# Binding TerB with a nanobody, mutant by mutant

Target, tellurite resistance protein TerB from Stackebrandtia albiflava (possibly a single domain): MIDLPLTRALVELVLFIDQSDEEVVDPDAAANCMHSLAGGFDRLDGQQRVEIAELLRVVASEQRDASSRRRVNDLVHELGLSA

Starting nanobody (VHH): EVQLVESGGGLVQAGDSLRLSCTASGRTGRIKAVAWFRQAPGKEREFVSVIRRAGGSTDYADSVRGRFSISADSAKNTVYLQMNSLKPEDTAVYYCAVRNSIYLLSVWPEDDFDHWGQGTQVTVSS

The target site is mostly helical, including D18, Q19, a stretch from P27 to A38 and another from S67 to L79, with a loop at S20–E22. Numbering is sequential along each chain, not an antibody scheme.

All structures and outcomes here are computed predictions, untested by experiment. Each mutant is compared with the parent sequence, the best design so far. Substituted residues always belong to the binder.

## Mutant 1

In CDR1, G29 and R30 hydrogen-bond to the backbone of target E22 and Q19, respectively. In CDR3, L105 rests against target E78. What happens to binding with G29->N + R30->T + L105->Y?

Prediction: It gets much weaker. No reliable pose emerges. Losing glycine's flexibility and arginine's reach may disturb CDR1's hold, though the tyrosine could also be responsible.

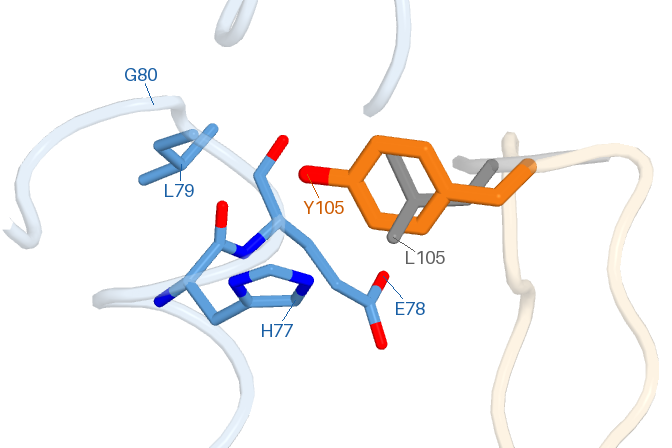
L105->Y overlaid on the parent's pose near target H77, E78 and L79, with the old side chain gray, the new one orange and target residues blue. Dashes in these pictures mark polar contacts in a single prediction; only those that persist from model to model count as bonds in the text.

## Mutant 2

A54 in CDR2 touches target D28. In CDR3, S101 hydrogen-bonds to target D18 and touches R71, while I102 bonds to both through its backbone and packs against D18, A30, A31 and M34. Does A54->S + S101->R + I102->V bind less well than the parent sequence?

Prediction: Yes, far less well. The binder cannot be placed with confidence. Arginine beside target R71 may bring repulsion, but no substitution is isolated.

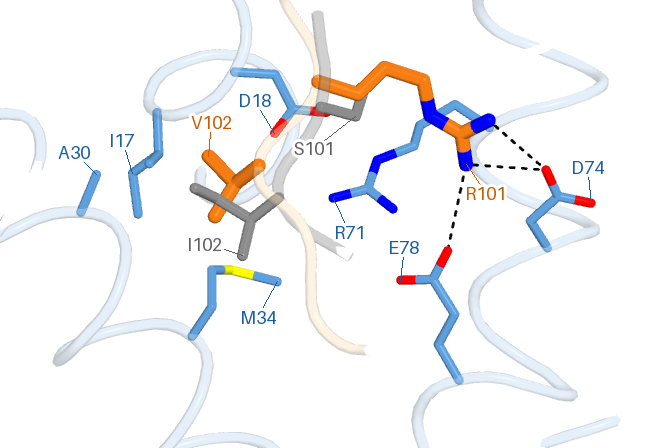
I102->V and S101->R amid target D18, M34, R71 and D74.

## Mutant 3

Beyond I102 on its nonpolar patch, L104 lies against target M34, H35 and E78, with a backbone hydrogen bond to E78, which L105 also touches. True or false: I102->L + L104->F + L105->A would outperform the parent sequence.

Prediction: False, it would badly underperform. The pose becomes uncertain. All the replacements are nonpolar, suggesting that shape matters as well as hydrophobicity.

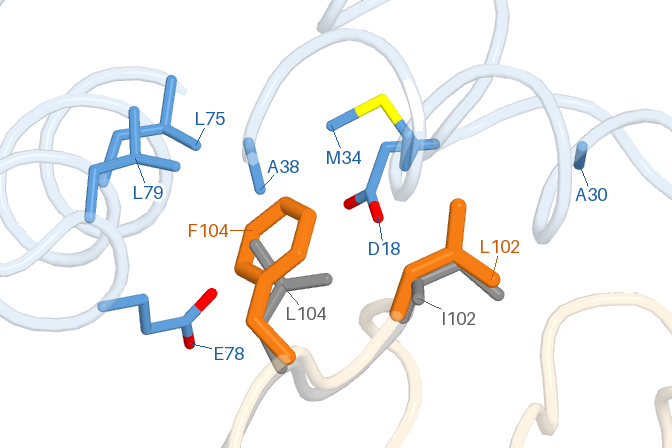
I102->L and L104->F beside target A30, M34, A38 and E78.

## Mutant 4

In CDR3, I102 sits on target D18, A30, A31 and M34, Y103 leans on target E78, and D114 has no steady contact. State how I102->V + Y103->R + D114->E alters the interaction.

Prediction: It is enhanced, and this mutant becomes the parent sequence. R103 forms a salt bridge with target E78. V102 keeps the backbone bonds and nonpolar contacts but no longer packs on D18. E114 remains unengaged, and binder K32 loses its bond to target S20. The new charge pair is a plausible, though not isolated, source of the gain.

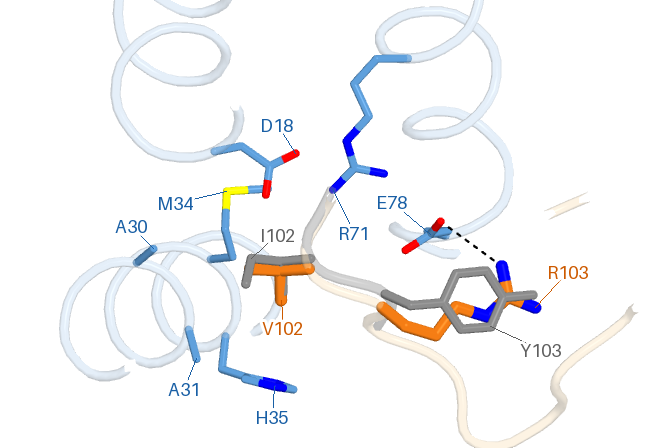
I102->V and Y103->R with target D18, A30, A31, M34 and E78.

## Mutant 5

A54 touches target D28, L104 nestles against target M34, H35 and E78, and D111 in CDR3 grazes target R70. What's the binding verdict on A54->Y + L104->F + D111->S?

Prediction: Strongly unfavorable, with much weaker binding. No dependable complex results. Either aromatic ring could crowd a spot that suits a smaller side chain.

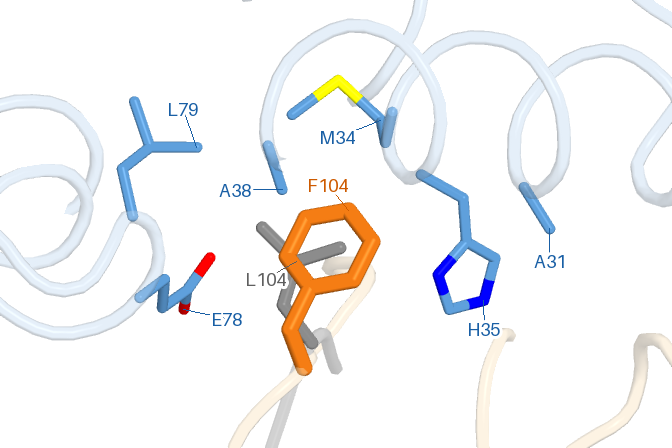
L104->F among target M34, H35, A38 and E78.

## Mutant 6

R99 in CDR3 pairs with target E78 but lies near the like-charged R71. S101 bonds to target D18, and V102's backbone to D18 and R71. What happens to binding with R99->L + S101->R + V102->L?

Prediction: It gets weaker. L99 has no steady partner. R101 pairs with target D74 but sits close to R71 and loses the hydrogen bond to D18. L102 still packs but loses its backbone bonds. Binder R103 gains a salt bridge to D74 and K32 regains S20, yet these apparently cannot offset the losses.

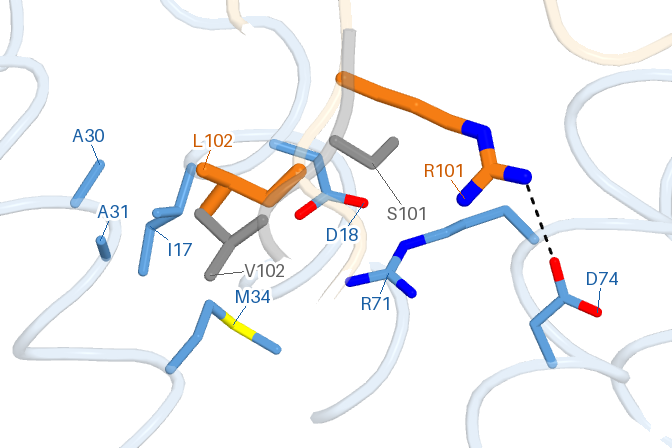
V102->L and S101->R near target D18, M34, R71 and D74.

## Mutant 7

A54 rests on target D28, and N100 in CDR3 only brushes target D18. Does A54->N + N100->R bind less well than the parent sequence?

Prediction: Yes, much less well. The placement is unreliable. Position 54 may lack room, or arginine may distort CDR3; these modest contacts do not settle it.

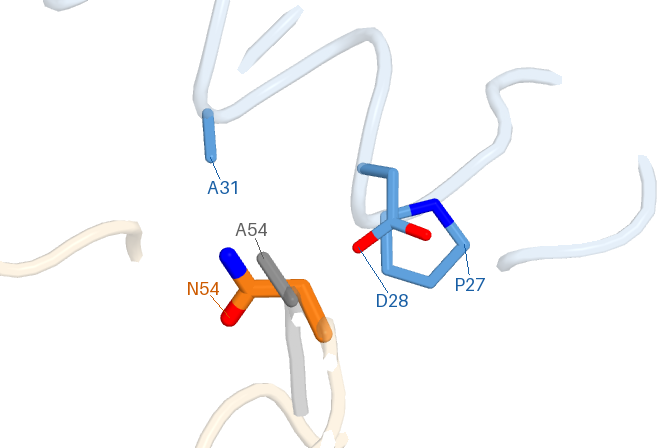
A54->N beside target P27, D28 and A31.

## Mutant 8

L104 and L105 both lie against target E78, with L104 also reaching M34 and H35. True or false: L104->F + L105->F would outperform the parent sequence.

Prediction: False, it would fall far behind. No convincing pose is found. Every mutant carrying F104 fares this way, suggesting a poor fit for the rigid ring, though it never appears alone.

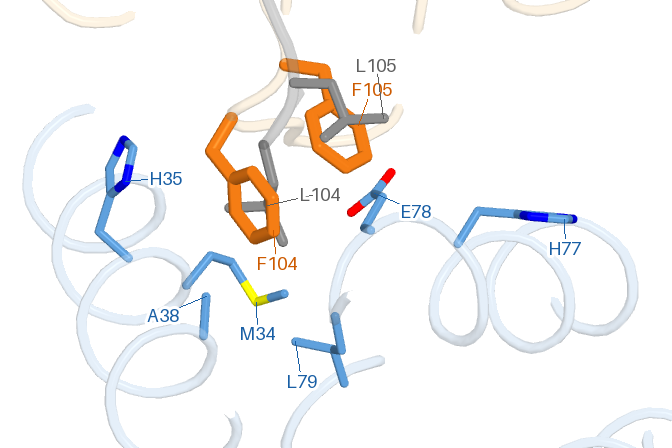
L104->F and L105->F near target M34, H35, H77 and E78.

## Mutant 9

R30 bonds to the backbone of target Q19 and touches D21, while L104 contacts target M34, H35 and E78. State how R30->L + L104->I alters the interaction.

Prediction: It is diminished. L30 only skims target Q19–D21. I104 keeps M34 and the E78 backbone bond but trades H35 for A38, and binder R99 gains a salt bridge to target D74. The lost CDR1 bond or isoleucine's different branching could explain the drop.

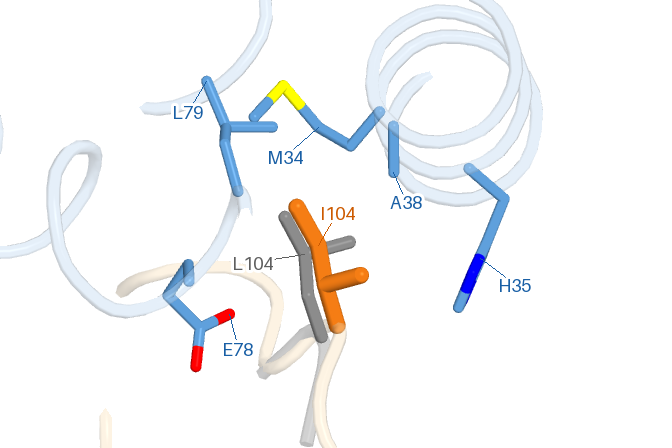
L104->I with target M34, H35, A38 and E78.

## Mutant 10

G29 bonds backbone to backbone with target E22, V102 covers target A30, A31 and M34, and D111 barely reaches target R70. What's the binding verdict on G29->P + V102->G + D111->G?

Prediction: Unfavorable, with far weaker binding. The pose is not trustworthy. Proline restricts the backbone and lacks an amide hydrogen, while glycine would leave the nonpolar patch bare; either could be costly.

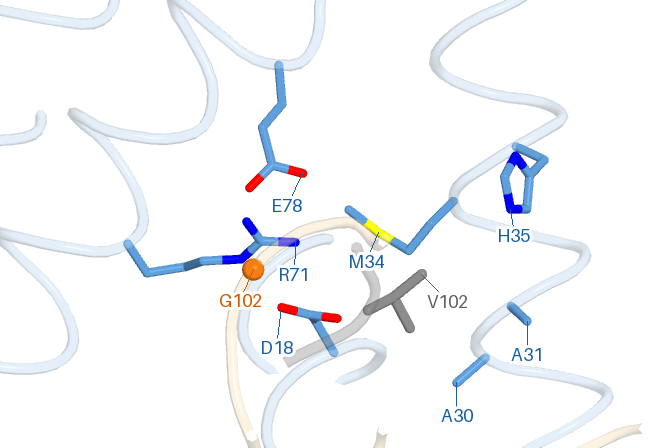
V102->G superimposed on the parent's pose near target A30, A31 and M34.

## Mutant 11

In CDR3, S101 bonds to target D18 and touches R71, V107 has no steady contact, and D112 lies near the similarly negative target D74. What happens to binding with S101->N + V107->T + D112->F?

Prediction: It improves, giving a new parent sequence. N101 keeps serine's contacts and also packs against D18. F112 grazes target E78, and T107 stays unengaged. Binder K32 regains target S20, and R99 switches its salt bridge from E78 to D74. A snugger neutral residue at 101 and less repulsion at 112 may both help.

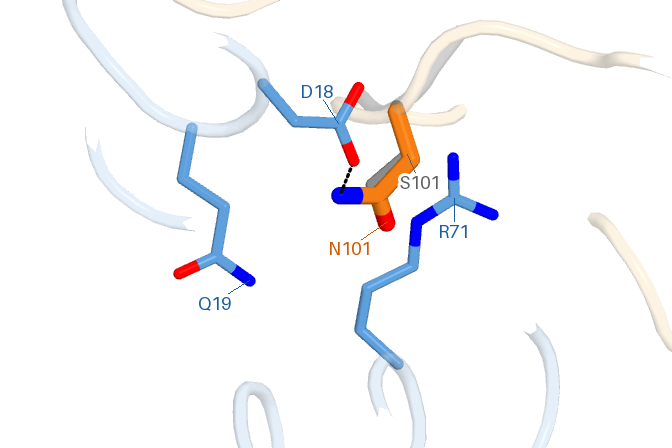
S101->N with target D18, Q19 and R71.

## Mutant 12

K32 in CDR1 bonds to the backbone of target D18 and S20. R53 in CDR2 pairs with target E22 and rests on P27, and L104 sits against target M34, H35 and E78. Does K32->G + R53->Y + L104->V bind less well than the parent sequence?

Prediction: Yes, by a wide margin. No clear binding mode remains. Removing positive side chains from this acidic region is a likely cause, and valine may be too short at 104.

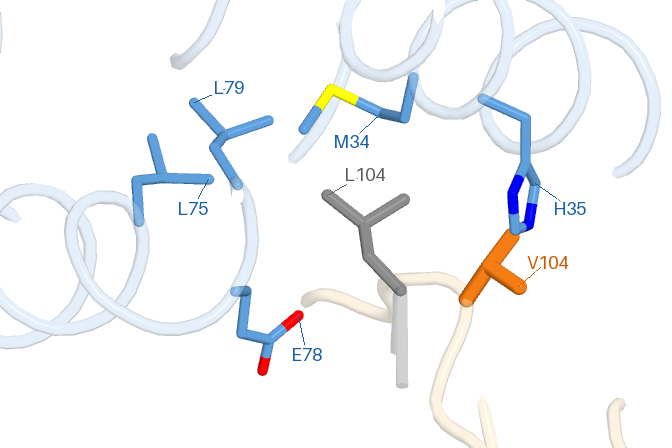
L104->V overlaid on the parent's pose near target M34, H35 and E78.

## Mutant 13

A54 now just skims target P27, D28 and A31. N101 bonds to target D18 and packs on D18 and R71, and F112 brushes target E78. True or false: A54->S + N101->R + F112->H would outperform the parent sequence.

Prediction: False, it would do far worse. Its position on the target is uncertain. Mutants with R101 consistently lose, perhaps through repulsion by target R71, although S54 also recurs here.

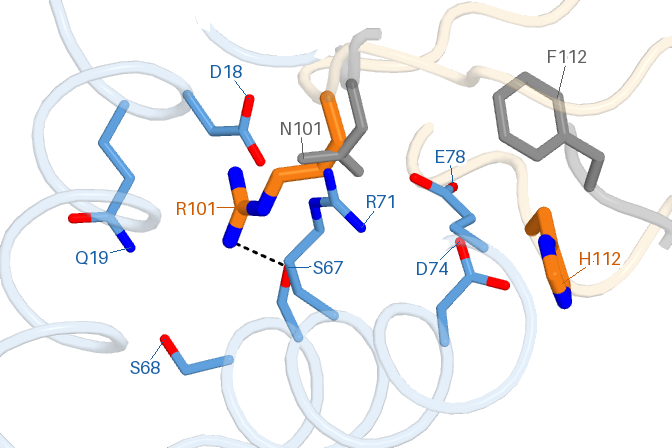
N101->R and F112->H near target D18, R71, D74 and E78.

## Mutant 14

G29, and G55 in CDR2, use their backbones to hydrogen-bond with target E22 and D28, respectively. State how G29->K + G55->L alters the interaction.

Prediction: It is greatly diminished. No credible pose is obtained. Although lysine complements the acidic loop in charge, these bonds may need the close approach or backbone angles that glycine allows.

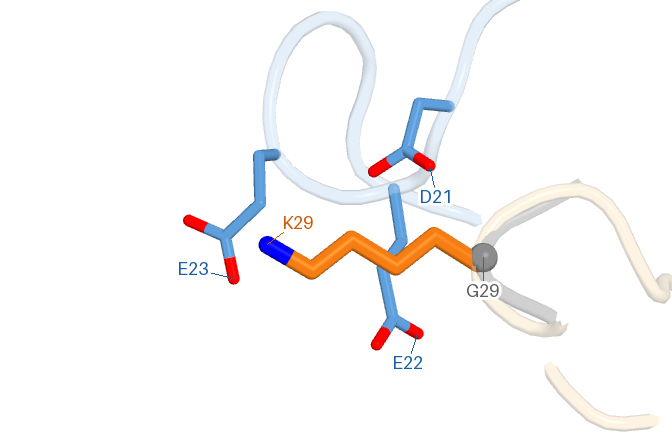
G29->K laid onto the parent's pose beside target D21, E22 and E23.

## Mutant 15

G29 bonds to target E22, R99 pairs with target D74 while lying near R71, and V102 sits on target A30, A31 and M34. What's the binding verdict on G29->P + R99->K + V102->F?

Prediction: Very unfavorable, with much weaker binding. The complex is poorly defined. Lysine preserves the charge, so a stiffened CDR1 or an oversized ring at 102 seems the likelier cause.

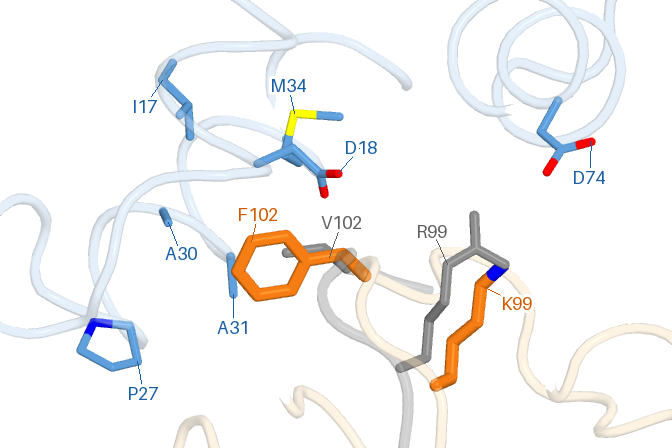
V102->F and R99->K near target D18, A30, M34 and D74.

## Mutant 16

R99 has its salt bridge to target D74 and its like-charged neighbor R71, while D111 now has no steady contact. What happens to binding with R99->A + D111->K?

Prediction: It improves, and both substitutions are kept. Neither new residue contacts the target steadily. Relief from R71 may outweigh the lost salt bridge, but mutant 6 also removes R99, alongside other changes, and loses. The contacts leave this gain largely unexplained.

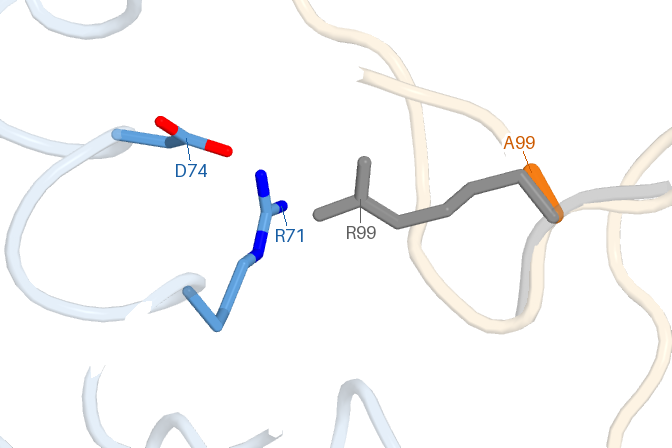
R99->A near target R71 and D74.

## What TerB wants from a binder

Mutant 16 is the best design, with a confidently modelled interface and predicted binding far better than the start. It carries R99->A + S101->N + I102->V + Y103->R + V107->T + D111->K + D112->F + D114->E.

Final sequence: EVQLVESGGGLVQAGDSLRLSCTASGRTGRIKAVAWFRQAPGKEREFVSVIRRAGGSTDYADSVRGRFSISADSAKNTVYLQMNSLKPEDTAVYYCAVANNVRLLSTWPEKFFEHWGQGTQVTVSS

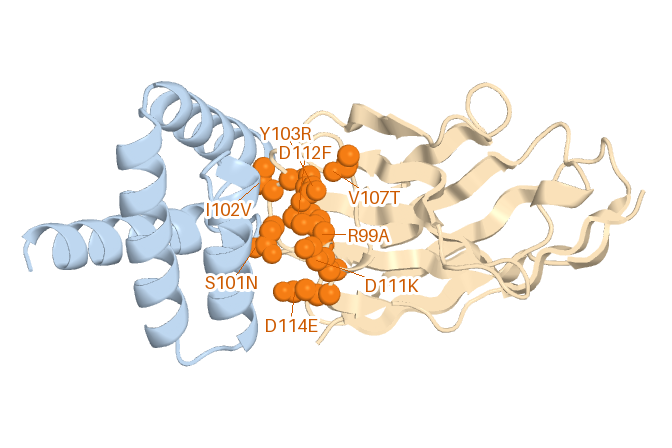
The final complex, with the target pale blue, the binder pale orange and side chains that differ from the start as orange spheres.

The predictions favor an interface centered on binder positions 101–105. Position 101 suits a neutral hydrogen-bonding side chain for target D18. Position 102 suits a compact branched one over target A30, A31 and M34, with its backbone bonded to D18 and R71. Arginine at 103 complements target E78, while leucines at 104 and 105 cover M34, H35, H77 and E78. In the final model, binder E114 also bonds to target S67 and pairs with R70.

Around this core, the predictions favor keeping binder G29 and G55 for backbone bonds, a small A54 against target D28, and positive R30, K32 and R53 facing the acidic D18–E22 region.

They disfavor aromatics at 102, 104 and 105, replacing those glycines, and like charges near target R71 or D74. Since every mutant combines substitutions, each preference remains an inference.